Substitutions in an antibody Fv against a Rhodothermaceae anti-sigma factor antagonist

The Fv covers a largely helical surface of the anti-sigma factor antagonist from a Rhodothermaceae bacterium, where exposed leucines lie among charged side chains, beside an acidic loop. All structures and outcomes come from computation, with no assay behind them.

Target sequence: MSLNITWEFEDGIRVALLNGRVDSRNALLFKETVVGELEGDDRALILDFVSLDYISSAGLRVVLELAKLYSAPRQFLICGLSSAVQEVFEISGFTQIIKIYKTLEQARDSL

Starting Fv: VH: QVQLQQSGPGLVKPSGTLSLTCAVSGASSSGGGLVSWVRQSPGRGLEWIGGILGKVSAYYSPSLKSRVTMSVDQPKNQFSLHLTSVTAADTAVYYCARFYKGNRYWGQGTLVTVSS VL: DIQLTQSPSSLSVSVGDRVTITCRASQAESSVLAWYQQKPGKAPKLLLYANTNLASGVPSRFSGSGSGTDFTLTISSLQPEDFATYYCQHYDSDSFFGGGTKVEIK

Modelled complex:
Amino acid sequence: MSLNITWEFEDGIRVALLNGRVDSRNALLFKETVVGELEGDDRALILDFVSLDYISSAGLRVVLELAKLYSAPRQFLICGLSSAVQEVFEISGFTQIIKIYKTLEQARDSL
Amino acid sequence: QVQLQQSGPGLVKPSGTLSLTCAVSGASSSGGGLVSWVRQSPGRGLEWIGGILGKVSAYYSPSLKSRVTMSVDQPKNQFSLHLTSVTAADTAVYYCARFYKGNRYWGQGTLVTVSS
Amino acid sequence: DIQLTQSPSSLSVSVGDRVTITCRASQAESSVLAWYQQKPGKAPKLLLYANTNLASGVPSRFSGSGSGTDFTLTISSLQPEDFATYYCQHYDSDSFFGGGTKVEIK
């Protein structure tokens, strides 16, 4: 099972729709692909996890790098975590430092 | 479009430090991109050296990790590669590269010769 | 660490031939490959990334396939501008390249 990323863009908000899995084997591809779509005048990046079944520690490290890259005034948001992936974020402490929403719509509405 | 312009000396003495820069310009702004370095030699082929994501992180090939550093001058959008304690085995063409919108853009390449 | 073995190391072919180049990863979990074309004196050019995605501007005669440990680059009908050296690259934490395959005129 590989990783596939599709994109939405509207009103300066860029959304990565993640599908499949992020593991140590594809974490660099994940990073390069997401960073390669960013534009300097984007105001927000949203990672949509609705179709992402799994994320490893290497993938979580990429998520942190993206959050740091998108520090104020730009915004970095996550949405659509499954129960399993939510637990990984909680154990890792990520829920304390990253804005997480239930749905893509809720994430968009916060901006 | 994204353009990468390399500069730096093409001759380095053994035990010295190889230093190269890569100026990134074009339609993509900000300098928050990920720049990687690759080298190529007749005997060793293509070899990934590492990559750097702005001022956020750098990641190096395990085989070169002890001798390599990368940095960025964000106002200039200039990325630098330093490789210490060089030997003849480090003679290669060095490239910087960036992945953008489904393609990889390359610098022109710099032949660095390690010779006394 | 994952090592990539390309085969063959060279090919002598004619315009119009179907060309197949193989890249084998040393471990079954390896999965993410890029393919590059390189002409003498030039930087490599990305052809495919993430196994099968065609880079922008690359002709559709280039395709990638494979999974597990065995991956192929196919040129369905070789054109004169396709004589070059081809490399595979694995996108894990160590980012490794295959040894290359030189495609030459017969």

Numbering is sequential along each chain. Initially, heavy-chain CDR-H3 faces target E32, E37 and E39, CDR-H2 meets target V35, E65, K68 and L69, and the light chain covers target R25 and L29. Each design modifies the incumbent, the best design so far.

Design 1. Heavy-chain S57N and Y100F with light-chain E29D and S31R probably give a much worse binder. Without its hydroxyl, heavy-chain F100 cannot hydrogen-bond to target E39, and the shorter light-chain D29 loses the salt bridge to target R25. The pose shifts, although heavy-chain N57 keeps the hydrogen bond to target E65.

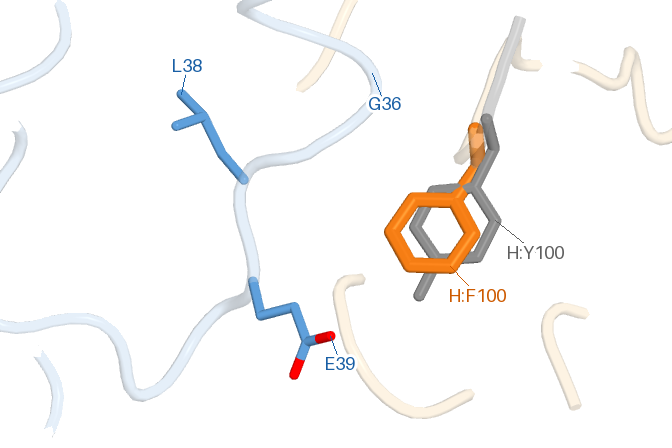
Heavy-chain Y100F near target G36, L38 and E39, with the old side chain gray, the new one orange and target residues blue. In every panel, a dashed line is a polar contact in that particular model; the discussion ignores those that don't recur across predictions.

Design 2. With heavy-chain G32V and Y59D and light-chain S93Y and S95R, the Fv is predicted to engage the target more strongly than the starting design. Three positions with little previous contact join the interface. Heavy-chain V32 adds nonpolar bulk against target L38 and L69, heavy-chain D59 pairs with target K31, and light-chain R95 lies against target L28. Any of these may contribute, and all four substitutions enter the new incumbent.

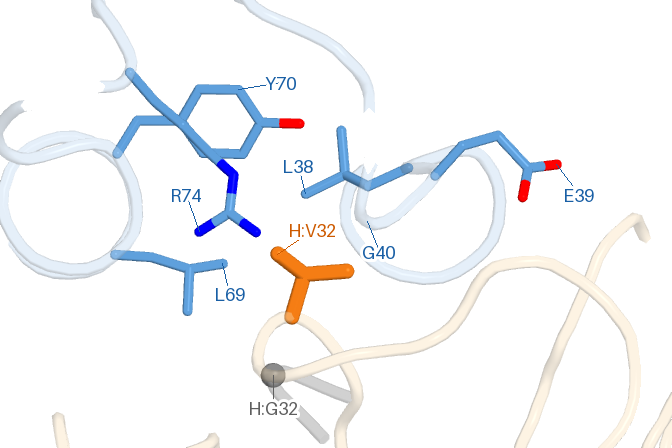
Heavy-chain G32V near target L38, L69 and Y70.

Design 3. Under heavy-chain V32Y and K101E and light-chain A50F and Y91Q, the modelled grip loosens sharply. Charge reversal at heavy-chain 101, in CDR-H3, replaces salt bridges to target E37 and E39 with likely repulsion from E39. Heavy-chain Y32 loses target L38, and light-chain Q91 lacks the tyrosine's hydrogen bond to target E32.

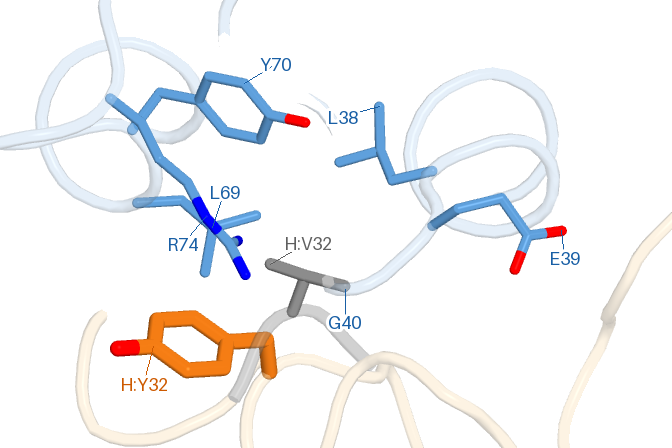
Heavy-chain V32Y near target L38, L69 and Y70.

Design 4. Heavy-chain L53P and D59N with light-chain S31A and Y93S probably weaken binding greatly. No reliable pose emerges, so explanations rest on the former contacts. In CDR-H2, proline replaces a leucine that covered target V35 and L69, and asparagine removes the charge that paired with target K31.

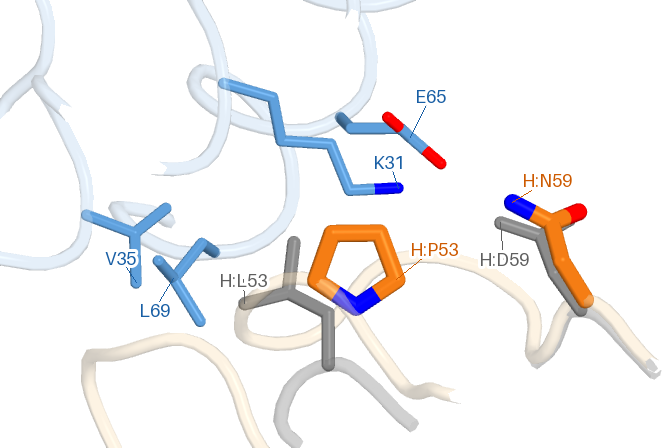
Heavy-chain L53P and D59N overlaid on the incumbent's pose, near target K31, V35 and L69.

Design 5. The variant with heavy-chain S28N and R104Q and light-chain S31D and D92N is predicted to bind less strongly than the incumbent. Neutral heavy-chain Q104 gives up the salt bridge to target E32, which heavy-chain F99 also leaves. Heavy-chain N28 trades contact with target E39 for a hydrogen bond to D41, and light-chain D31 bonds to target S2, apparently without making up the loss.

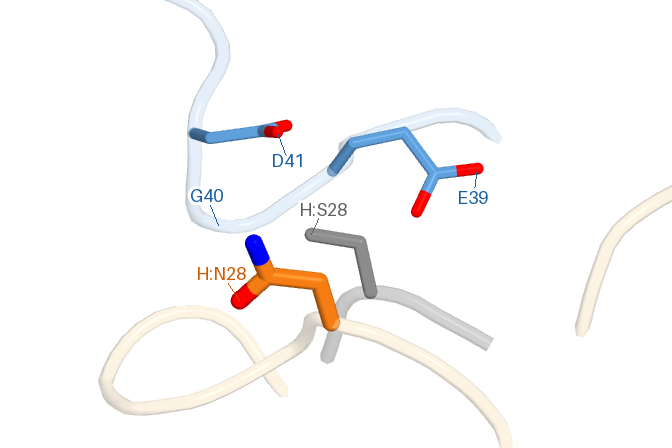
Heavy-chain S28N near target E39, G40 and D41.

Design 6. With heavy-chain V32S and L34Y and light-chain S31D and Y93R, the computed grip neither tightens nor loosens appreciably. In CDR-H1, the larger Y34 extends from target K31 to L28 and E32, while the small, polar S32 largely withdraws from target L38 and L69. Gain and loss may cancel, and the incumbent stays.

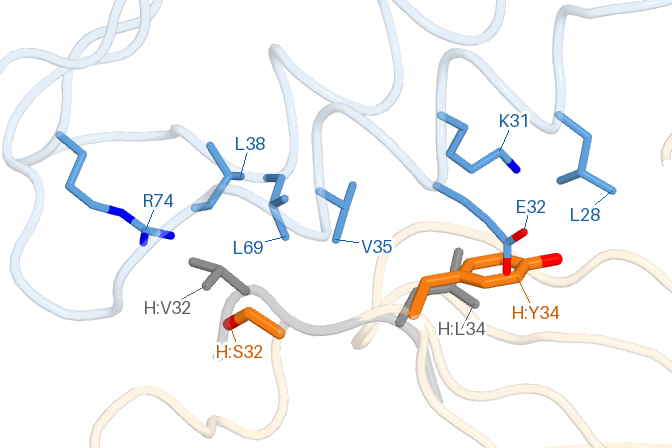
Heavy-chain V32S and L34Y near target L28, K31, E32, L38 and L69.

Design 7. Heavy-chain G33D, K55S, Y100E and K101D probably produce a far poorer binder. The complex cannot be modelled with confidence. Acidic side chains replace the CDR-H3 tyrosine and lysine that held target E37 and E39, making repulsion a plausible cause.

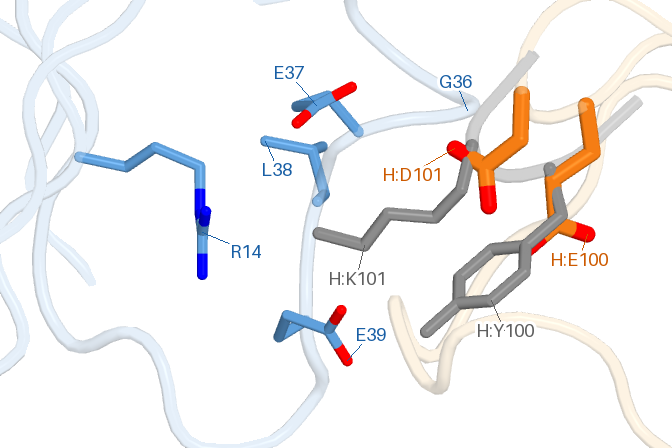
Heavy-chain K101D and Y100E near target R14, E37 and E39.

Design 8. Carrying heavy-chain G31D, F99L and Y100K and light-chain D92S, the Fv is expected to engage far less strongly than the incumbent. Heavy-chain K100 forms a salt bridge with target E39, and heavy-chain L99 still meets target E32, so the contacts explain little. Losing both aromatic rings, or placing heavy-chain D31 near the acidic loop, may be costly.

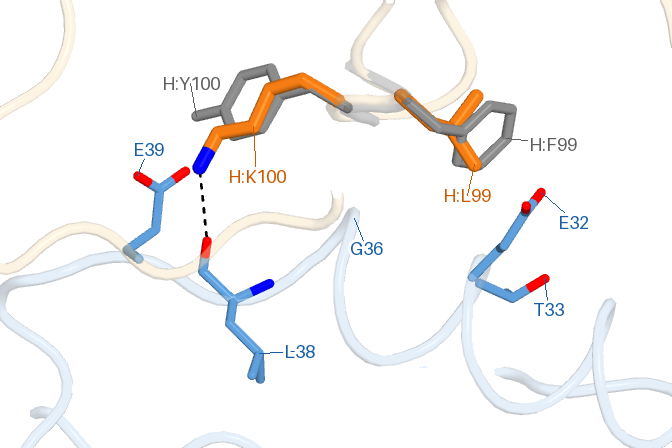
Heavy-chain Y100K and F99L near target E32, L38 and E39.

Design 9. The predicted grip loosens with heavy-chain V32Y, F99Y and K101Q and light-chain S31E. Heavy-chain Q101 keeps the backbone bond to target G36 and hydrogen-bonds to target E39, but cannot form the lysine's salt bridges. Heavy-chain Y32 again misses target L38. The decline is milder than in design 3, consistent with a neutral residue being less disruptive than an acid, although other substitutions differ.

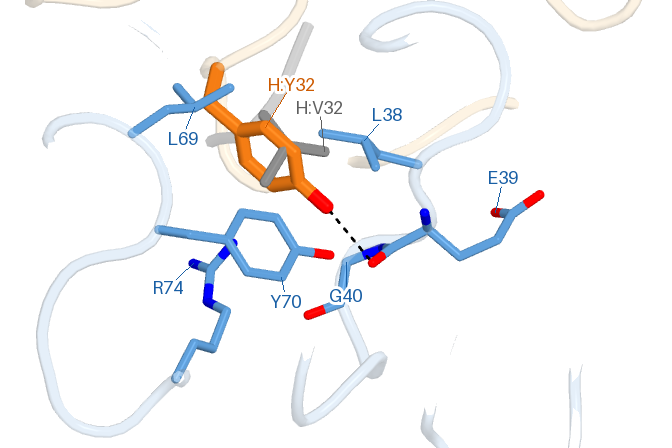
Heavy-chain V32Y beside target L38, L69 and R74.

Design 10. Heavy-chain V56Q, D59A and F99L with light-chain D92N probably bind much worse. The pose is uncertain. Heavy-chain V56 had offered a compact nonpolar surface to target E65, K68 and L69, which glutamine may match poorly, and alanine cannot replace the salt bridge from heavy-chain D59 to target K31.

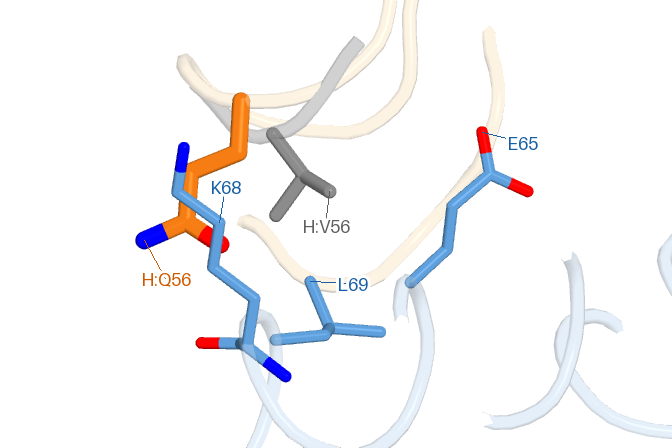
Heavy-chain V56Q overlaid on the incumbent's pose, near target E65, K68 and L69.

Design 11. With heavy-chain Y100F, K101Y and R104K and light-chain Y91I, predicted engagement falls far below the incumbent's. No dependable pose results. The substitutions remove the hydroxyls that bonded to target E39 and E32 and the charge that paired with target E37 and E39, plausibly leaving these acids short of partners.

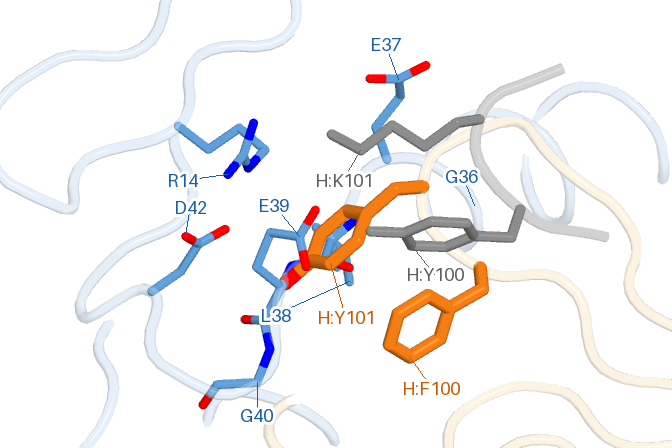
Heavy-chain K101Y and Y100F overlaid on the incumbent's pose, near target G36, E37 and E39.

Design 12. Heavy-chain S29A, S57N, D59E and Y100K greatly loosen the modelled grip. The Fv adopts a different pose, with heavy-chain N57 leaving target E65 for L69 and R74, and heavy-chain K100 reaching target G36 instead of E39. Heavy-chain E59 retains its charge but loses target K31, suggesting that geometry matters alongside charge.

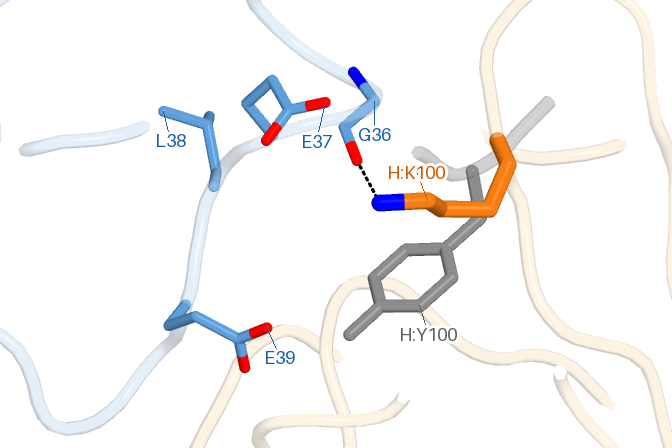
Heavy-chain Y100K near target G36, E37 and E39.

Design 13. Heavy-chain S36R, V56P, F99I and K101P probably make a much weaker binder. Its placement is unresolved. Proline at heavy-chain 101 has neither a charge for target E37 and E39 nor a backbone amide hydrogen, and both new prolines may distort their loops.

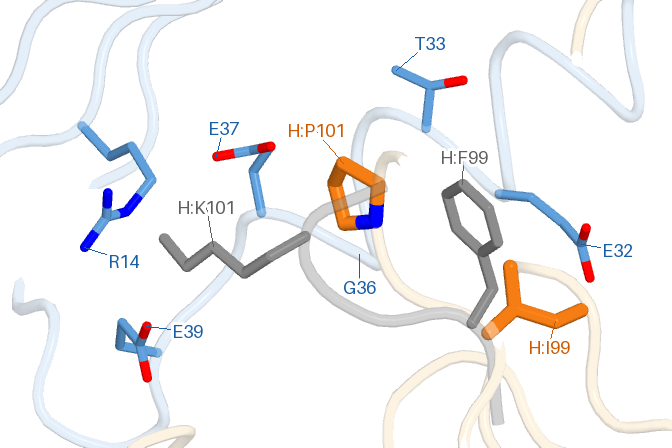
Heavy-chain K101P and F99I overlaid on the incumbent's pose, near target E32, G36, E37 and E39.

Design 14. The variant with heavy-chain S28R and S57Y and light-chain A50R and Y93Q is computed to bind far less strongly than the incumbent. Heavy-chain R28 gains a salt bridge to target D41 but leaves E39. Heavy-chain Y57 rests against target E65 without the serine's hydrogen bond, and nearby heavy-chain D59 loses target K31, suggesting that the ring disturbs CDR-H2.

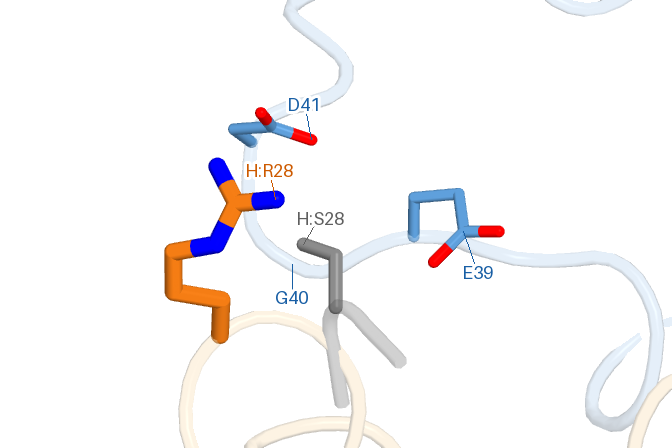
Heavy-chain S28R near target E39, G40 and D41.

Design 15. With heavy-chain V56E, F99N and K101H and light-chain V32H, the predicted grip slackens severely. No credible pose is obtained. Polar residues replace the nonpolar ones that met target L69, E32 and L29, and histidine, mostly uncharged at neutral pH, is probably a poor partner for target E37 and E39.

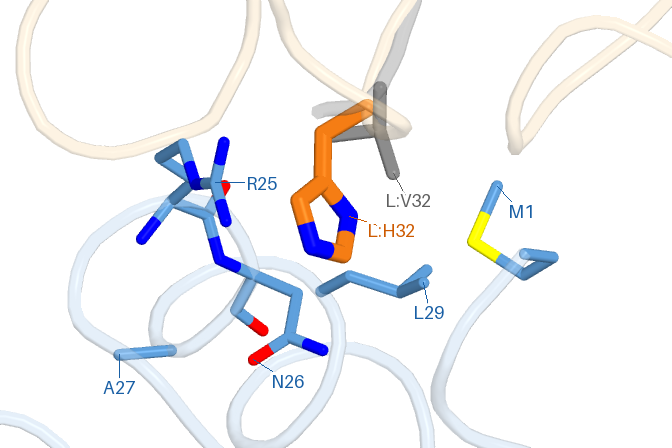
Light-chain V32H overlaid on the incumbent's pose, near target R25, N26 and L29.

Design 16. Heavy-chain G33A and L34Y with light-chain S30D and Y91L probably yield a better binder. Heavy-chain Y34 spans target L28, K31 and E32, as in design 6, but heavy-chain V32 is now retained. Light-chain L91 exchanges a hydrogen bond to target E32 for nonpolar contact with L29, and heavy-chain W48 reaches target L28. Heavy-chain A33 and light-chain D30 only graze the target. Better burial of the two leucines may explain the gain, and all four substitutions are carried forward.

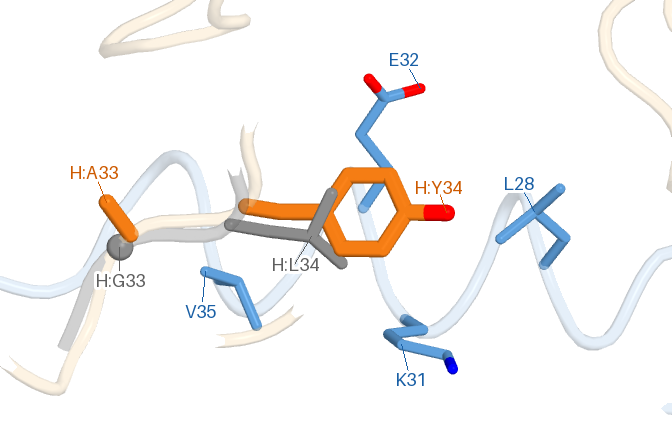
Heavy-chain L34Y and G33A near target L28, K31, E32 and V35.

Design 17. With heavy-chain S28Y, V56A and R104S and light-chain Y93I, the Fv is predicted to engage much less strongly than the new incumbent. The smaller heavy-chain A56 keeps target L69 but loses E65 and K68. Heavy-chain S104 abandons the salt bridge to target E32, and heavy-chain Y28 loses the backbone bond to target G40.

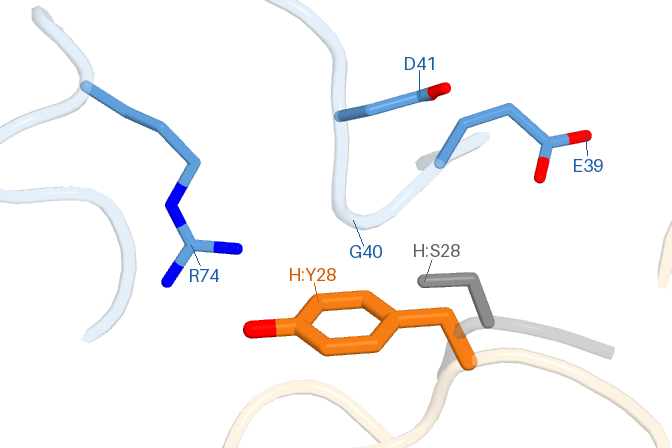
Heavy-chain S28Y near target E39, G40 and D41.

Design 18. Heavy-chain Y34F, L53N and S57I with light-chain R95Y markedly loosen the computed grip. The pose is unreliable. Heavy-chain N53 puts a polar group where leucine met target V35 and L69, heavy-chain I57 cannot hydrogen-bond to target K31 or E65, and light-chain Y95 lacks the charge that paired with target E32 in the incumbent.

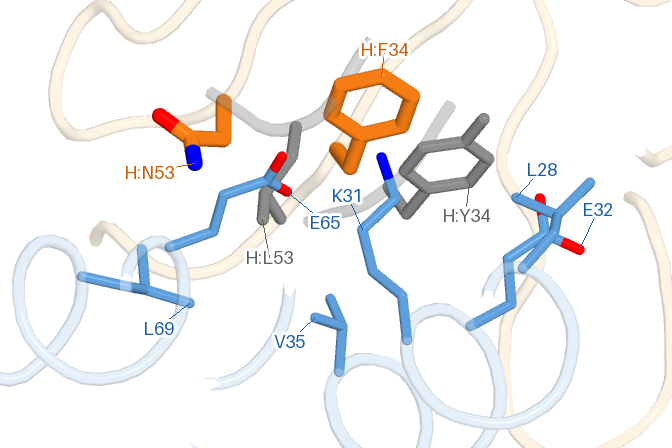
Heavy-chain Y34F and L53N overlaid on the incumbent's pose, near target L28, K31, V35 and L69.

Design 16 is the best overall, with a confidently modelled interface and stronger predicted binding than the start. It carries heavy-chain G32V, G33A, L34Y and Y59D and light-chain S30D, Y91L, S93Y and S95R.

Final Fv: VH: QVQLQQSGPGLVKPSGTLSLTCAVSGASSSGVAYVSWVRQSPGRGLEWIGGILGKVSADYSPSLKSRVTMSVDQPKNQFSLHLTSVTAADTAVYYCARFYKGNRYWGQGTLVTVSS VL: DIQLTQSPSSLSVSVGDRVTITCRASQAEDSVLAWYQQKPGKAPKLLLYANTNLASGVPSRFSGSGSGTDFTLTISSLQPEDFATYYCQHLDYDRFFGGGTKVEIK

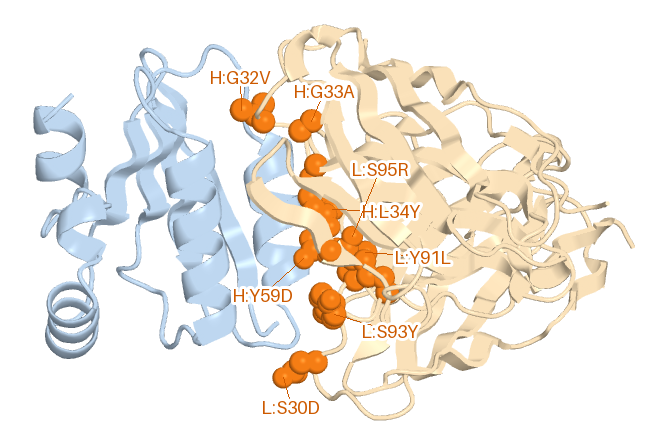
The final complex, with the target pale blue, the binder pale orange and side chains that differ from the start as orange spheres.

Because substitutions come in groups, preferences at single positions are inferences. The predictions favor nonpolar cover for the target's leucines: heavy-chain V32, L53 and V56 around target L69, heavy-chain Y34 and W48 at target L28, and light-chain V32 and L91 at target L29. They also favor complementary charges: heavy-chain K101 for target E37 and E39, heavy-chain R104 and light-chain R95 for target E32, and heavy-chain D59 for target K31. Heavy-chain S57 and Y100 supply hydroxyls for target E65 and E39, while the ring of heavy-chain F99 lies against target E32.

The predictions disfavor acids in CDR-H3, prolines in the contacting loops, and polar or smaller replacements at heavy-chain 53 and 56. Exchanging an established contact for a new salt bridge brings no predicted gain here. The favored designs preserve the CDR-H3 contacts with the target's acids and extend the interface from neighboring loops.